# Fitting a helical minibinder to an HSR domain

How do you grip a surface where greasy rings sit beside charged side chains? This site on an HSR domain-containing protein from Laurasiatheria has phenylalanines and prolines in its loops, with acidic and basic residues on the nearby helices. A binder has to cover the former without stranding the latter away from water.

Target sequence: MTRSLEEALFQHFIHQKLEIAYAINKPFPFFEGLRDNFFITETLYRESLEACRNLVPLPRVVYNILTKLETTFSLSFLEMLFGQINLHEYPSLMTILKSFKSVVTSYGGWSRSTAAPQEAPASPAGRKMRALPPACAGGDAW

Starting 66-residue minibinder: MSRRERIRLERAKVIRLAERFVEYVEEELEKAGGDEEALRKLLDSMVWYLRYFREHLEKLEEAIRQ

This is the structural model for those sequences.
Amino acid sequence: MTRSLEEALFQHFIHQKLEIAYAINKPFPFFEGLRDNFFITETLYRESLEACRNLVPLPRVVYNILTKLETTFSLSFLEMLFGQINLHEYPSLMTILKSFKSVVTSYGGWSRSTAAPQEAPASPAGRKMRALPPACAGGDAW
Amino acid sequence: MSRRERIRLERAKVIRLAERFVEYVEEELEKAGGDEEALRKLLDSMVWYLRYFREHLEKLEEAIRQ
Repeated sequence: MTRSLEEALFQHFIHQKLEIAYAINKPFPFFEGLRDNFFITETLYRESLEACRNLVPLPRVVYNILTKLETTFSLSFLEMLFGQINLHEYPSLMTILKSFKSVVTSYGGWSRSTAAPQEAPASPAGRKMRALPPACAGGDAW
Repeated sequence: MSRRERIRLERAKVIRLAERFVEYVEEELEKAGGDEEALRKLLDSMVWYLRYFREHLEKLEEAIRQ
């Protein structure tokens, strides 16, 4: 059950790698968060910063790191990625975070929808879902 | 991990974060070149970085108290 949601989030991560790479428009503090939480080795950290100093485009460096993280993907990585400091320093991550929340909502959404079938939303993509009333859990702190 | 190792690890994280923060500020000041909007954004970022740095200091203090 939790495994299936994690697999859905992993597949979404795969599809969002390029968007994430472009959202990370400066190395600090993203690279330090990766290193200090042991998502990358000291060697990869140092090599990645060196690549940036040698004018390798930053999105390419980040995309490379994200690709390596596929083999060790975890919900803890997503928590670090969407931490408060990163959301502030990389505002484009907010849109990406919302897409991950949509995956979570869709995974559990049919059970909430079943509970309120009085009015099937005529256009369910629209503004009602924009409010993201997944009041079911409340504390989706992502 | 032993208490001593935990203290060493958390201390190293604080020191490395501080060093990297100074480097970042120096780089951004150079790039800004007097652009007031860039400087304003950098000042706002520095406030957030100090909060982040304080979180690391709290972890170090916890390790010392254990």

Each step makes one mutation in the template, the best design so far. All structures and outcomes here are computed, and none comes from an experiment.

## Step 1: L17F

Problem: Leu17, on the binder's first helix, rests against target Phe28. How does L17F alter recognition of the target?

Solution: Predicted recognition worsens sharply, and the variant has no reliable bound position. The space beside Phe28 may be too tight for another ring.

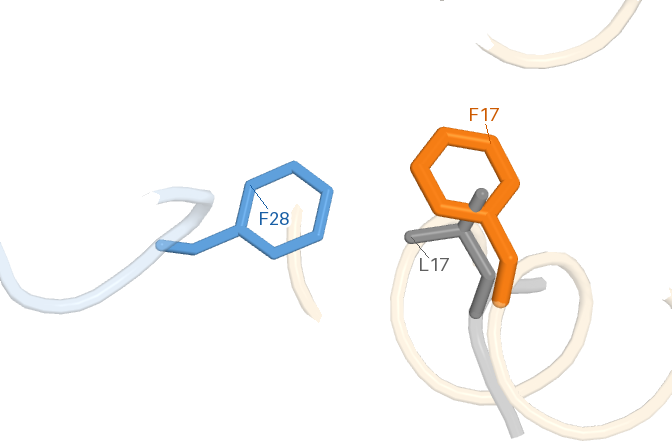
L17F beside target Phe28, with the old side chain gray, the new one orange and target residues blue. The close-ups each come from a single predicted structure, whose polar contacts are dashed; the text goes by what most predictions agree on, which may be fewer bonds.

## Step 2: W48R

Problem: Trp48, on the binder's second helix, lies against target Gln84 and His88 and hydrogen-bonds to the histidine. Is W48R worth synthesizing for tighter binding?

Solution: No, it is predicted to bind worse, and its placement is uncertain. Arginine can donate hydrogen bonds but probably cannot replace the broad indole face.

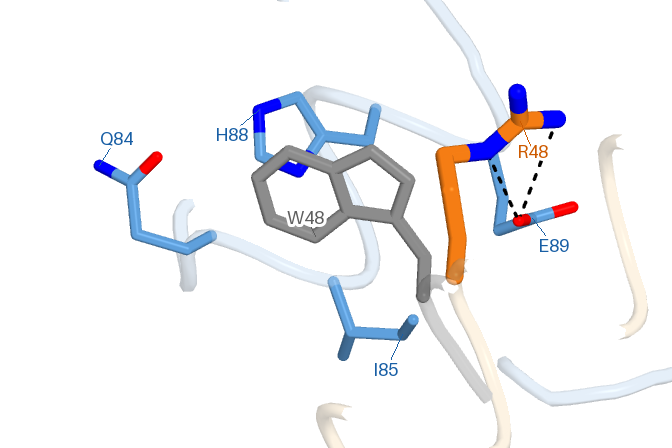
W48R with target Gln84, Ile85, His88 and Glu89.

## Step 3: Y52V

Problem: Binder Tyr52, on the second helix, touches target Ile85. How does Y52V change affinity?

Solution: Predicted affinity falls steeply, with no convincing complex. Valine is hydrophobic but may be too short to reach Ile85, and it suits helices poorly.

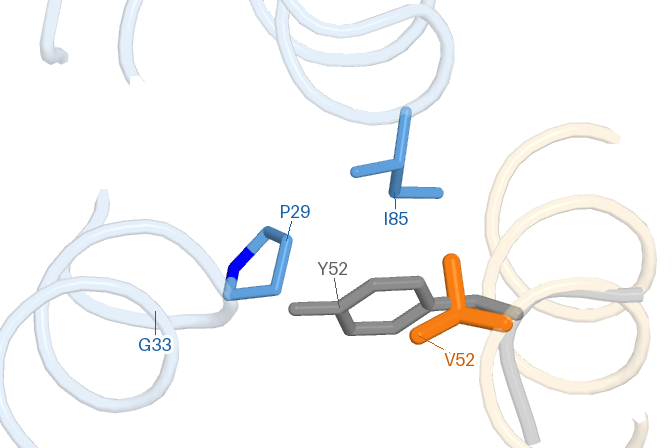
Y52V overlaid on the template's pose, with target Pro29, Gly33 and Ile85.

## Step 4: K13E

Problem: Binder Lys13, on the first helix, leans on target Asp36 and hydrogen-bonds to its backbone. With K13E, is binding predicted to drop?

Solution: Yes, a large drop is predicted, and docking becomes uncertain. Glutamate cannot donate that hydrogen bond, and Asp36 likely repels it.

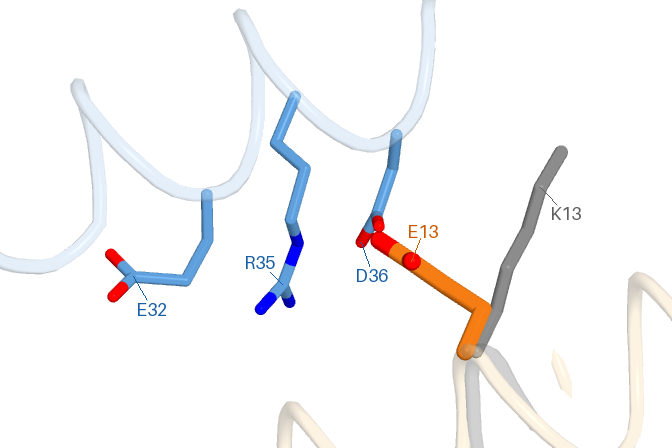
K13E overlaid on the template's pose, with target Glu32, Arg35 and Asp36.

## Step 5: Y49N

Problem: Binder Tyr49, on the second helix, contacts target Phe28, Pro29, Ile85 and Glu89, and hydrogen-bonds to Lys26 and Glu89. What does Y49N do to recognition?

Solution: Predicted recognition improves greatly, and this becomes the template. Asn49 keeps only the Phe28 contact and the Glu89 hydrogen bond, while binder Tyr52 now reaches target Pro29. A smaller residue may let the helix settle better, despite touching less itself.

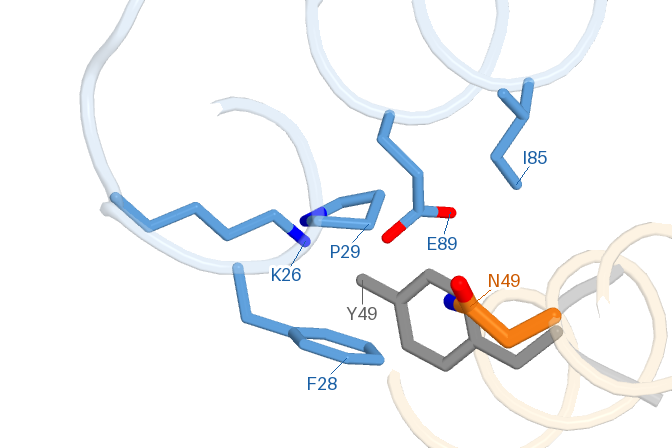
Y49N with target Lys26, Phe28, Pro29, Ile85 and Glu89.

## Step 6: N49R

Problem: Binder Asn49 touches target Phe28 and hydrogen-bonds to Glu89. Is N49R worth making for a tighter grip?

Solution: No, predicted binding is much weaker, with no dependable pose. Arginine could in principle pair with Glu89, but its length probably crowds this spot.

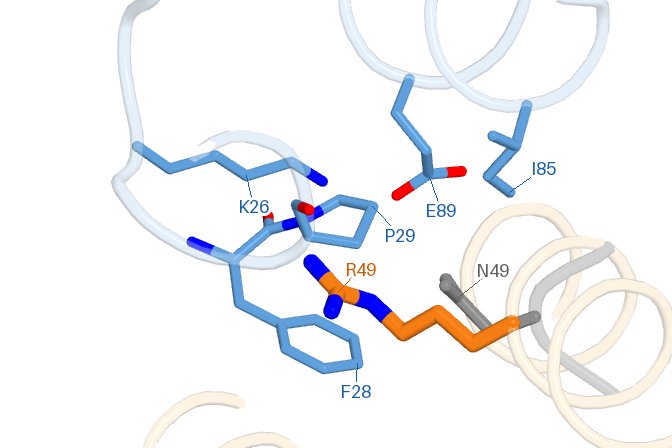
N49R overlaid on the template's pose, with target Lys26, Phe28 and Glu89.

## Step 7: S45N

Problem: Binder Ser45, on the second helix, hydrogen-bonds to target Glu89. How does S45N affect affinity?

Solution: Computed affinity is far lower, and the binding geometry is unresolved. Serine's short hydroxyl may meet Glu89 at a distance the larger amide cannot match.

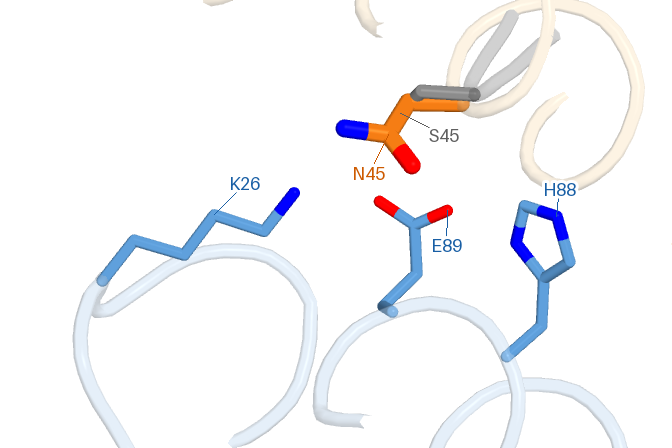
S45N overlaid on the template's pose, with target Lys26, His88 and Glu89.

## Step 8: Y52K

Problem: Binder Tyr52 now spans target Pro29 and Ile85. Suppose Y52K is introduced: is binding expected to fall?

Solution: Yes, it is expected to fall a long way, and no clear pose emerges. Lysine has reach, but a flexible, charged chain likely suits this nonpolar patch poorly.

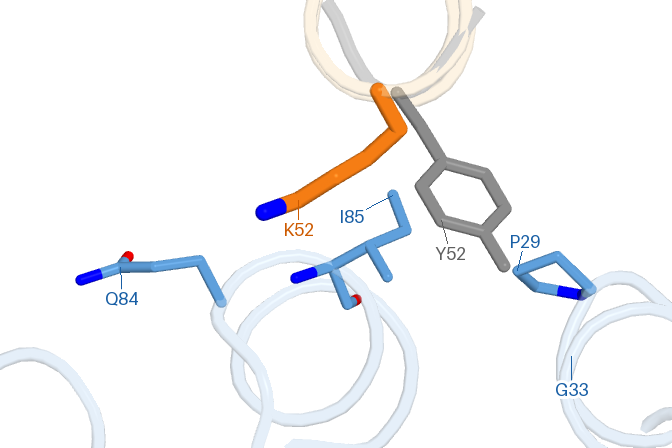
Y52K overlaid on the template's pose, with target Pro29, Gly33, Gln84 and Ile85.

## Step 9: N49W

Problem: Binder Asn49 meets target Phe28 and Glu89. How does N49W alter recognition?

Solution: Modelled recognition is much worse, and the binder cannot be placed with confidence. Bulk is the likely cause, since tyrosine and arginine also trail asparagine here.

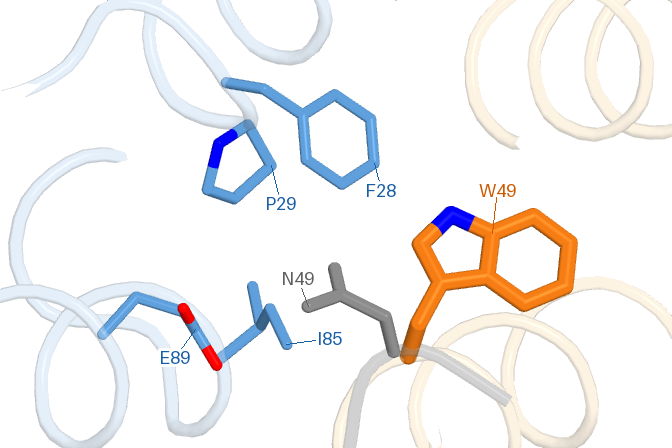
N49W with target Phe28, Pro29, Ile85 and Glu89.

## Step 10: H56Y

Problem: Binder His56, on the second helix, only grazes target Asp36. Does H56Y merit synthesis?

Solution: Yes, it is predicted to bind better and becomes the template. Tyr56 lies against Asp36 and hydrogen-bonds to it, probably thanks to its longer reach. That apparently outweighs the loss of binder Asn49's hydrogen bond to target Glu89.

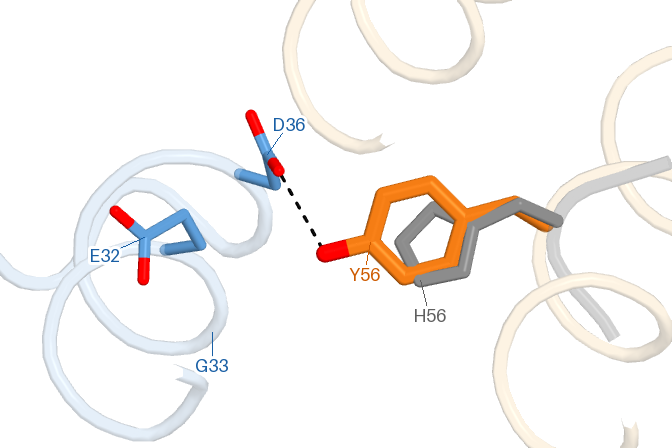
H56Y with target Glu32, Gly33 and Asp36.

## Step 11: Y52Q

Problem: Binder Tyr52 still covers target Pro29 and Ile85. What does Y52Q do to affinity?

Solution: Predicted affinity drops sharply, leaving no trustworthy pose. Taken with valine and lysine, glutamine suggests that this patch needs a broad ring.

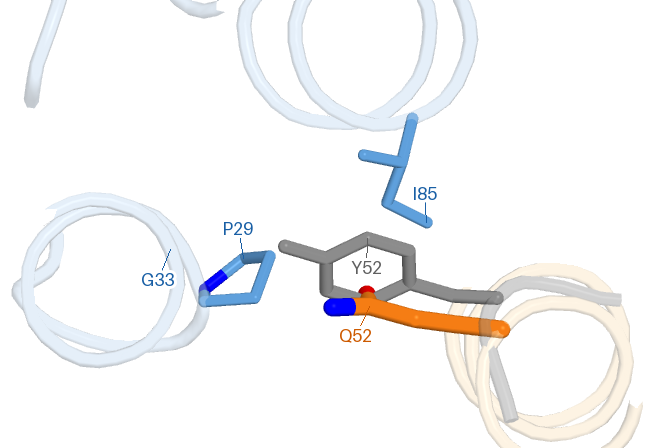
Y52Q with target Pro29, Gly33 and Ile85.

## Step 12: Y56L

Problem: Binder Tyr56 contacts and hydrogen-bonds to target Asp36. Would Y56L lower predicted binding?

Solution: Yes, the predicted loss is large. Leu56 makes no consistent target contact, and binder Tyr52 loses target Pro29. Leucine is shorter and lacks a hydroxyl, so it probably cannot anchor this stretch of helix.

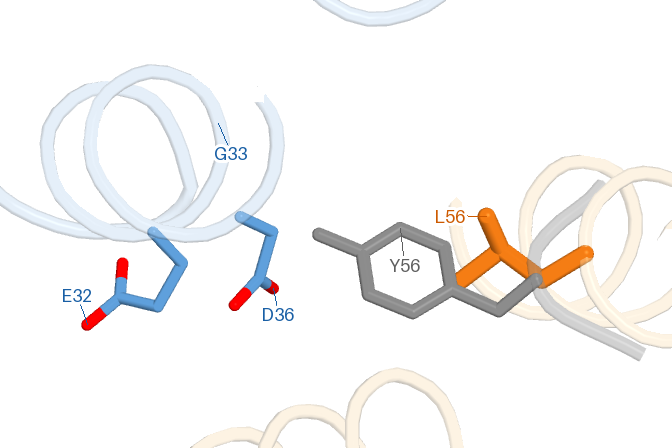
Y56L with target Glu32, Gly33 and Asp36.

## Step 13: R16Q

Problem: Binder Arg16, on the first helix, forms salt bridges with target Asp36 and Glu42 while touching the target's like-charged Arg35. How does R16Q change recognition?

Solution: Predicted recognition deteriorates badly, with no well-defined complex. Losing the salt bridges likely costs more than easing any repulsion from Arg35 returns.

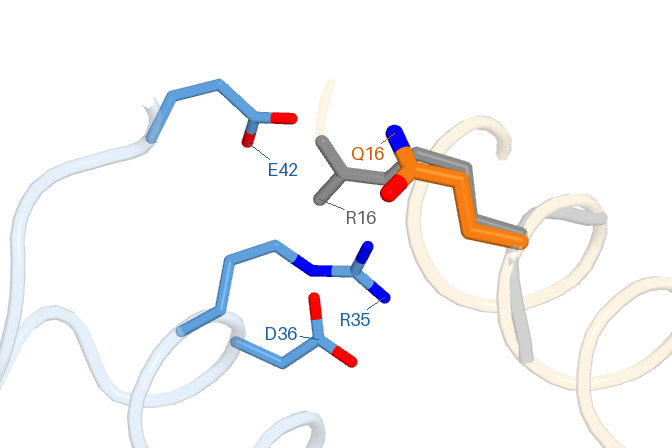
R16Q overlaid on the template's pose, with target Arg35, Asp36 and Glu42.

## Step 14: N49W alongside Tyr56

Problem: In the current template, binder Asn49 touches only target Phe28. Is N49W worth making in this setting?

Solution: No, computed binding is far weaker. Trp49 contacts target Phe28, Pro29, Ile85 and Glu89 and hydrogen-bonds to Glu89, while binder Trp48 gains target Ile85. However, Trp48 loses its hydrogen bond to target His88, and binder Lys13 loses its hold on the target's Asp36 backbone and Phe38. The big ring may gain local contact by levering other parts out of place.

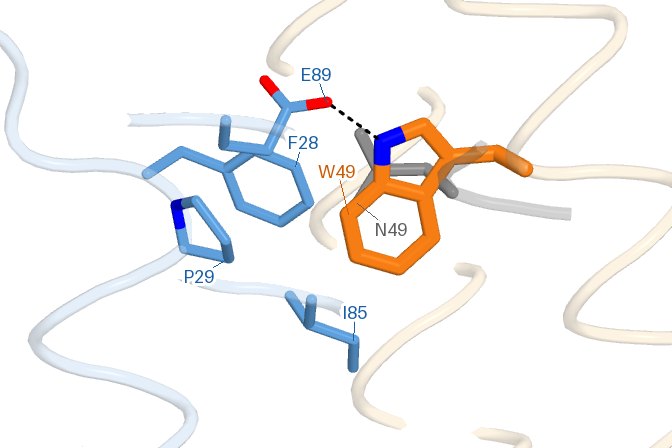
N49W with target Phe28, Pro29, Ile85 and Glu89.

## Step 15: L9Y

Problem: Binder Leu9, on the first helix, sits against target Phe38. How does L9Y shift affinity?

Solution: Modelled affinity is much lower. Tyr9 still touches Phe38, but binder Lys13 loses both that residue and its hydrogen bond to the target's Asp36 backbone. The larger side chain may displace its neighbour one turn along.

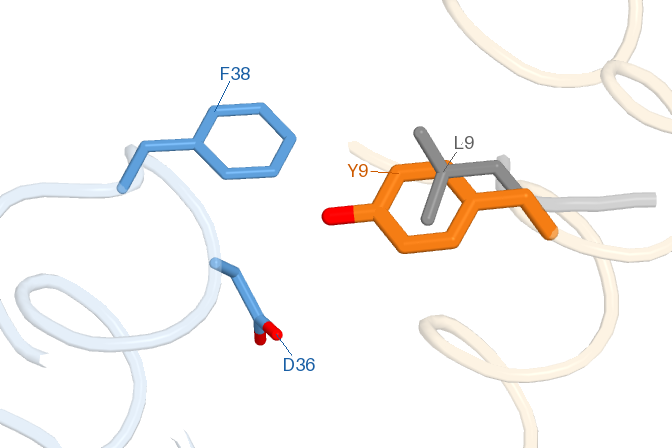
L9Y with target Asp36 and Phe38.

## Step 16: F21Y

Problem: Binder Phe21, on the first helix, meets target Phe28. Assuming F21Y is made, is binding predicted to drop?

Solution: Yes, the predicted drop is steep, and the pose is uncertain. The added hydroxyl may clash or be buried without a partner, though no contacts confirm this.

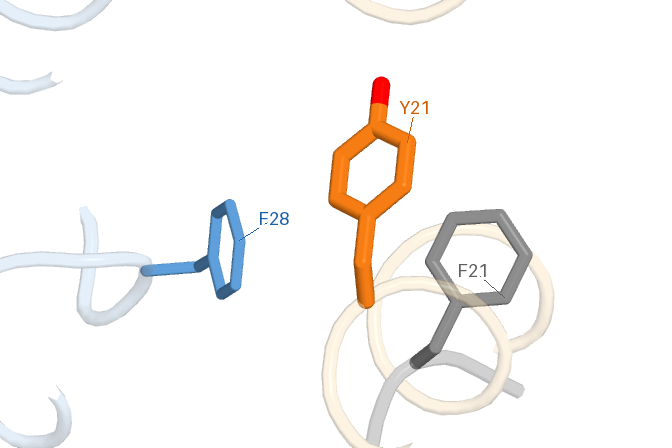
F21Y beside target Phe28.

## The resulting design

The best design carries Y49N and H56Y. It is predicted to bind far better than the start, with a confidently modelled interface.

Final sequence: MSRRERIRLERAKVIRLAERFVEYVEEELEKAGGDEEALRKLLDSMVWNLRYFREYLEKLEEAIRQ

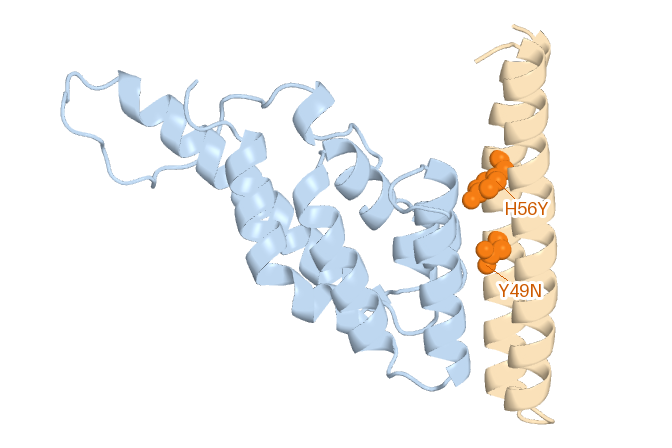
The final complex, with the target pale blue, the binder pale orange and the Y49N and H56Y side chains as orange spheres.

## What this target wants

On the binder's first helix, the predictions favor nonpolar side chains of the existing size: Leu17 and Phe21 against target Phe28, and Leu9 against Phe38. They also favor positive charge, with binder Lys13 at target Asp36 and binder Arg16 bridging Asp36 and Glu42.

On the second helix, they favor aromatic rings: Trp48 on target His88, Tyr52 across Pro29 and Ile85, and Tyr56 hydrogen-bonding to Asp36. Binder positions 45 and 49 do best with small polar residues, serine and asparagine among those tried.

The predictions argue against extra bulk at binder positions 9, 17, 21, 45 and 49, against losing the positive charge at 13 or 16, and against removing the rings at 48, 52 or 56. More contact at one position may not help if it unseats the rest of the interface.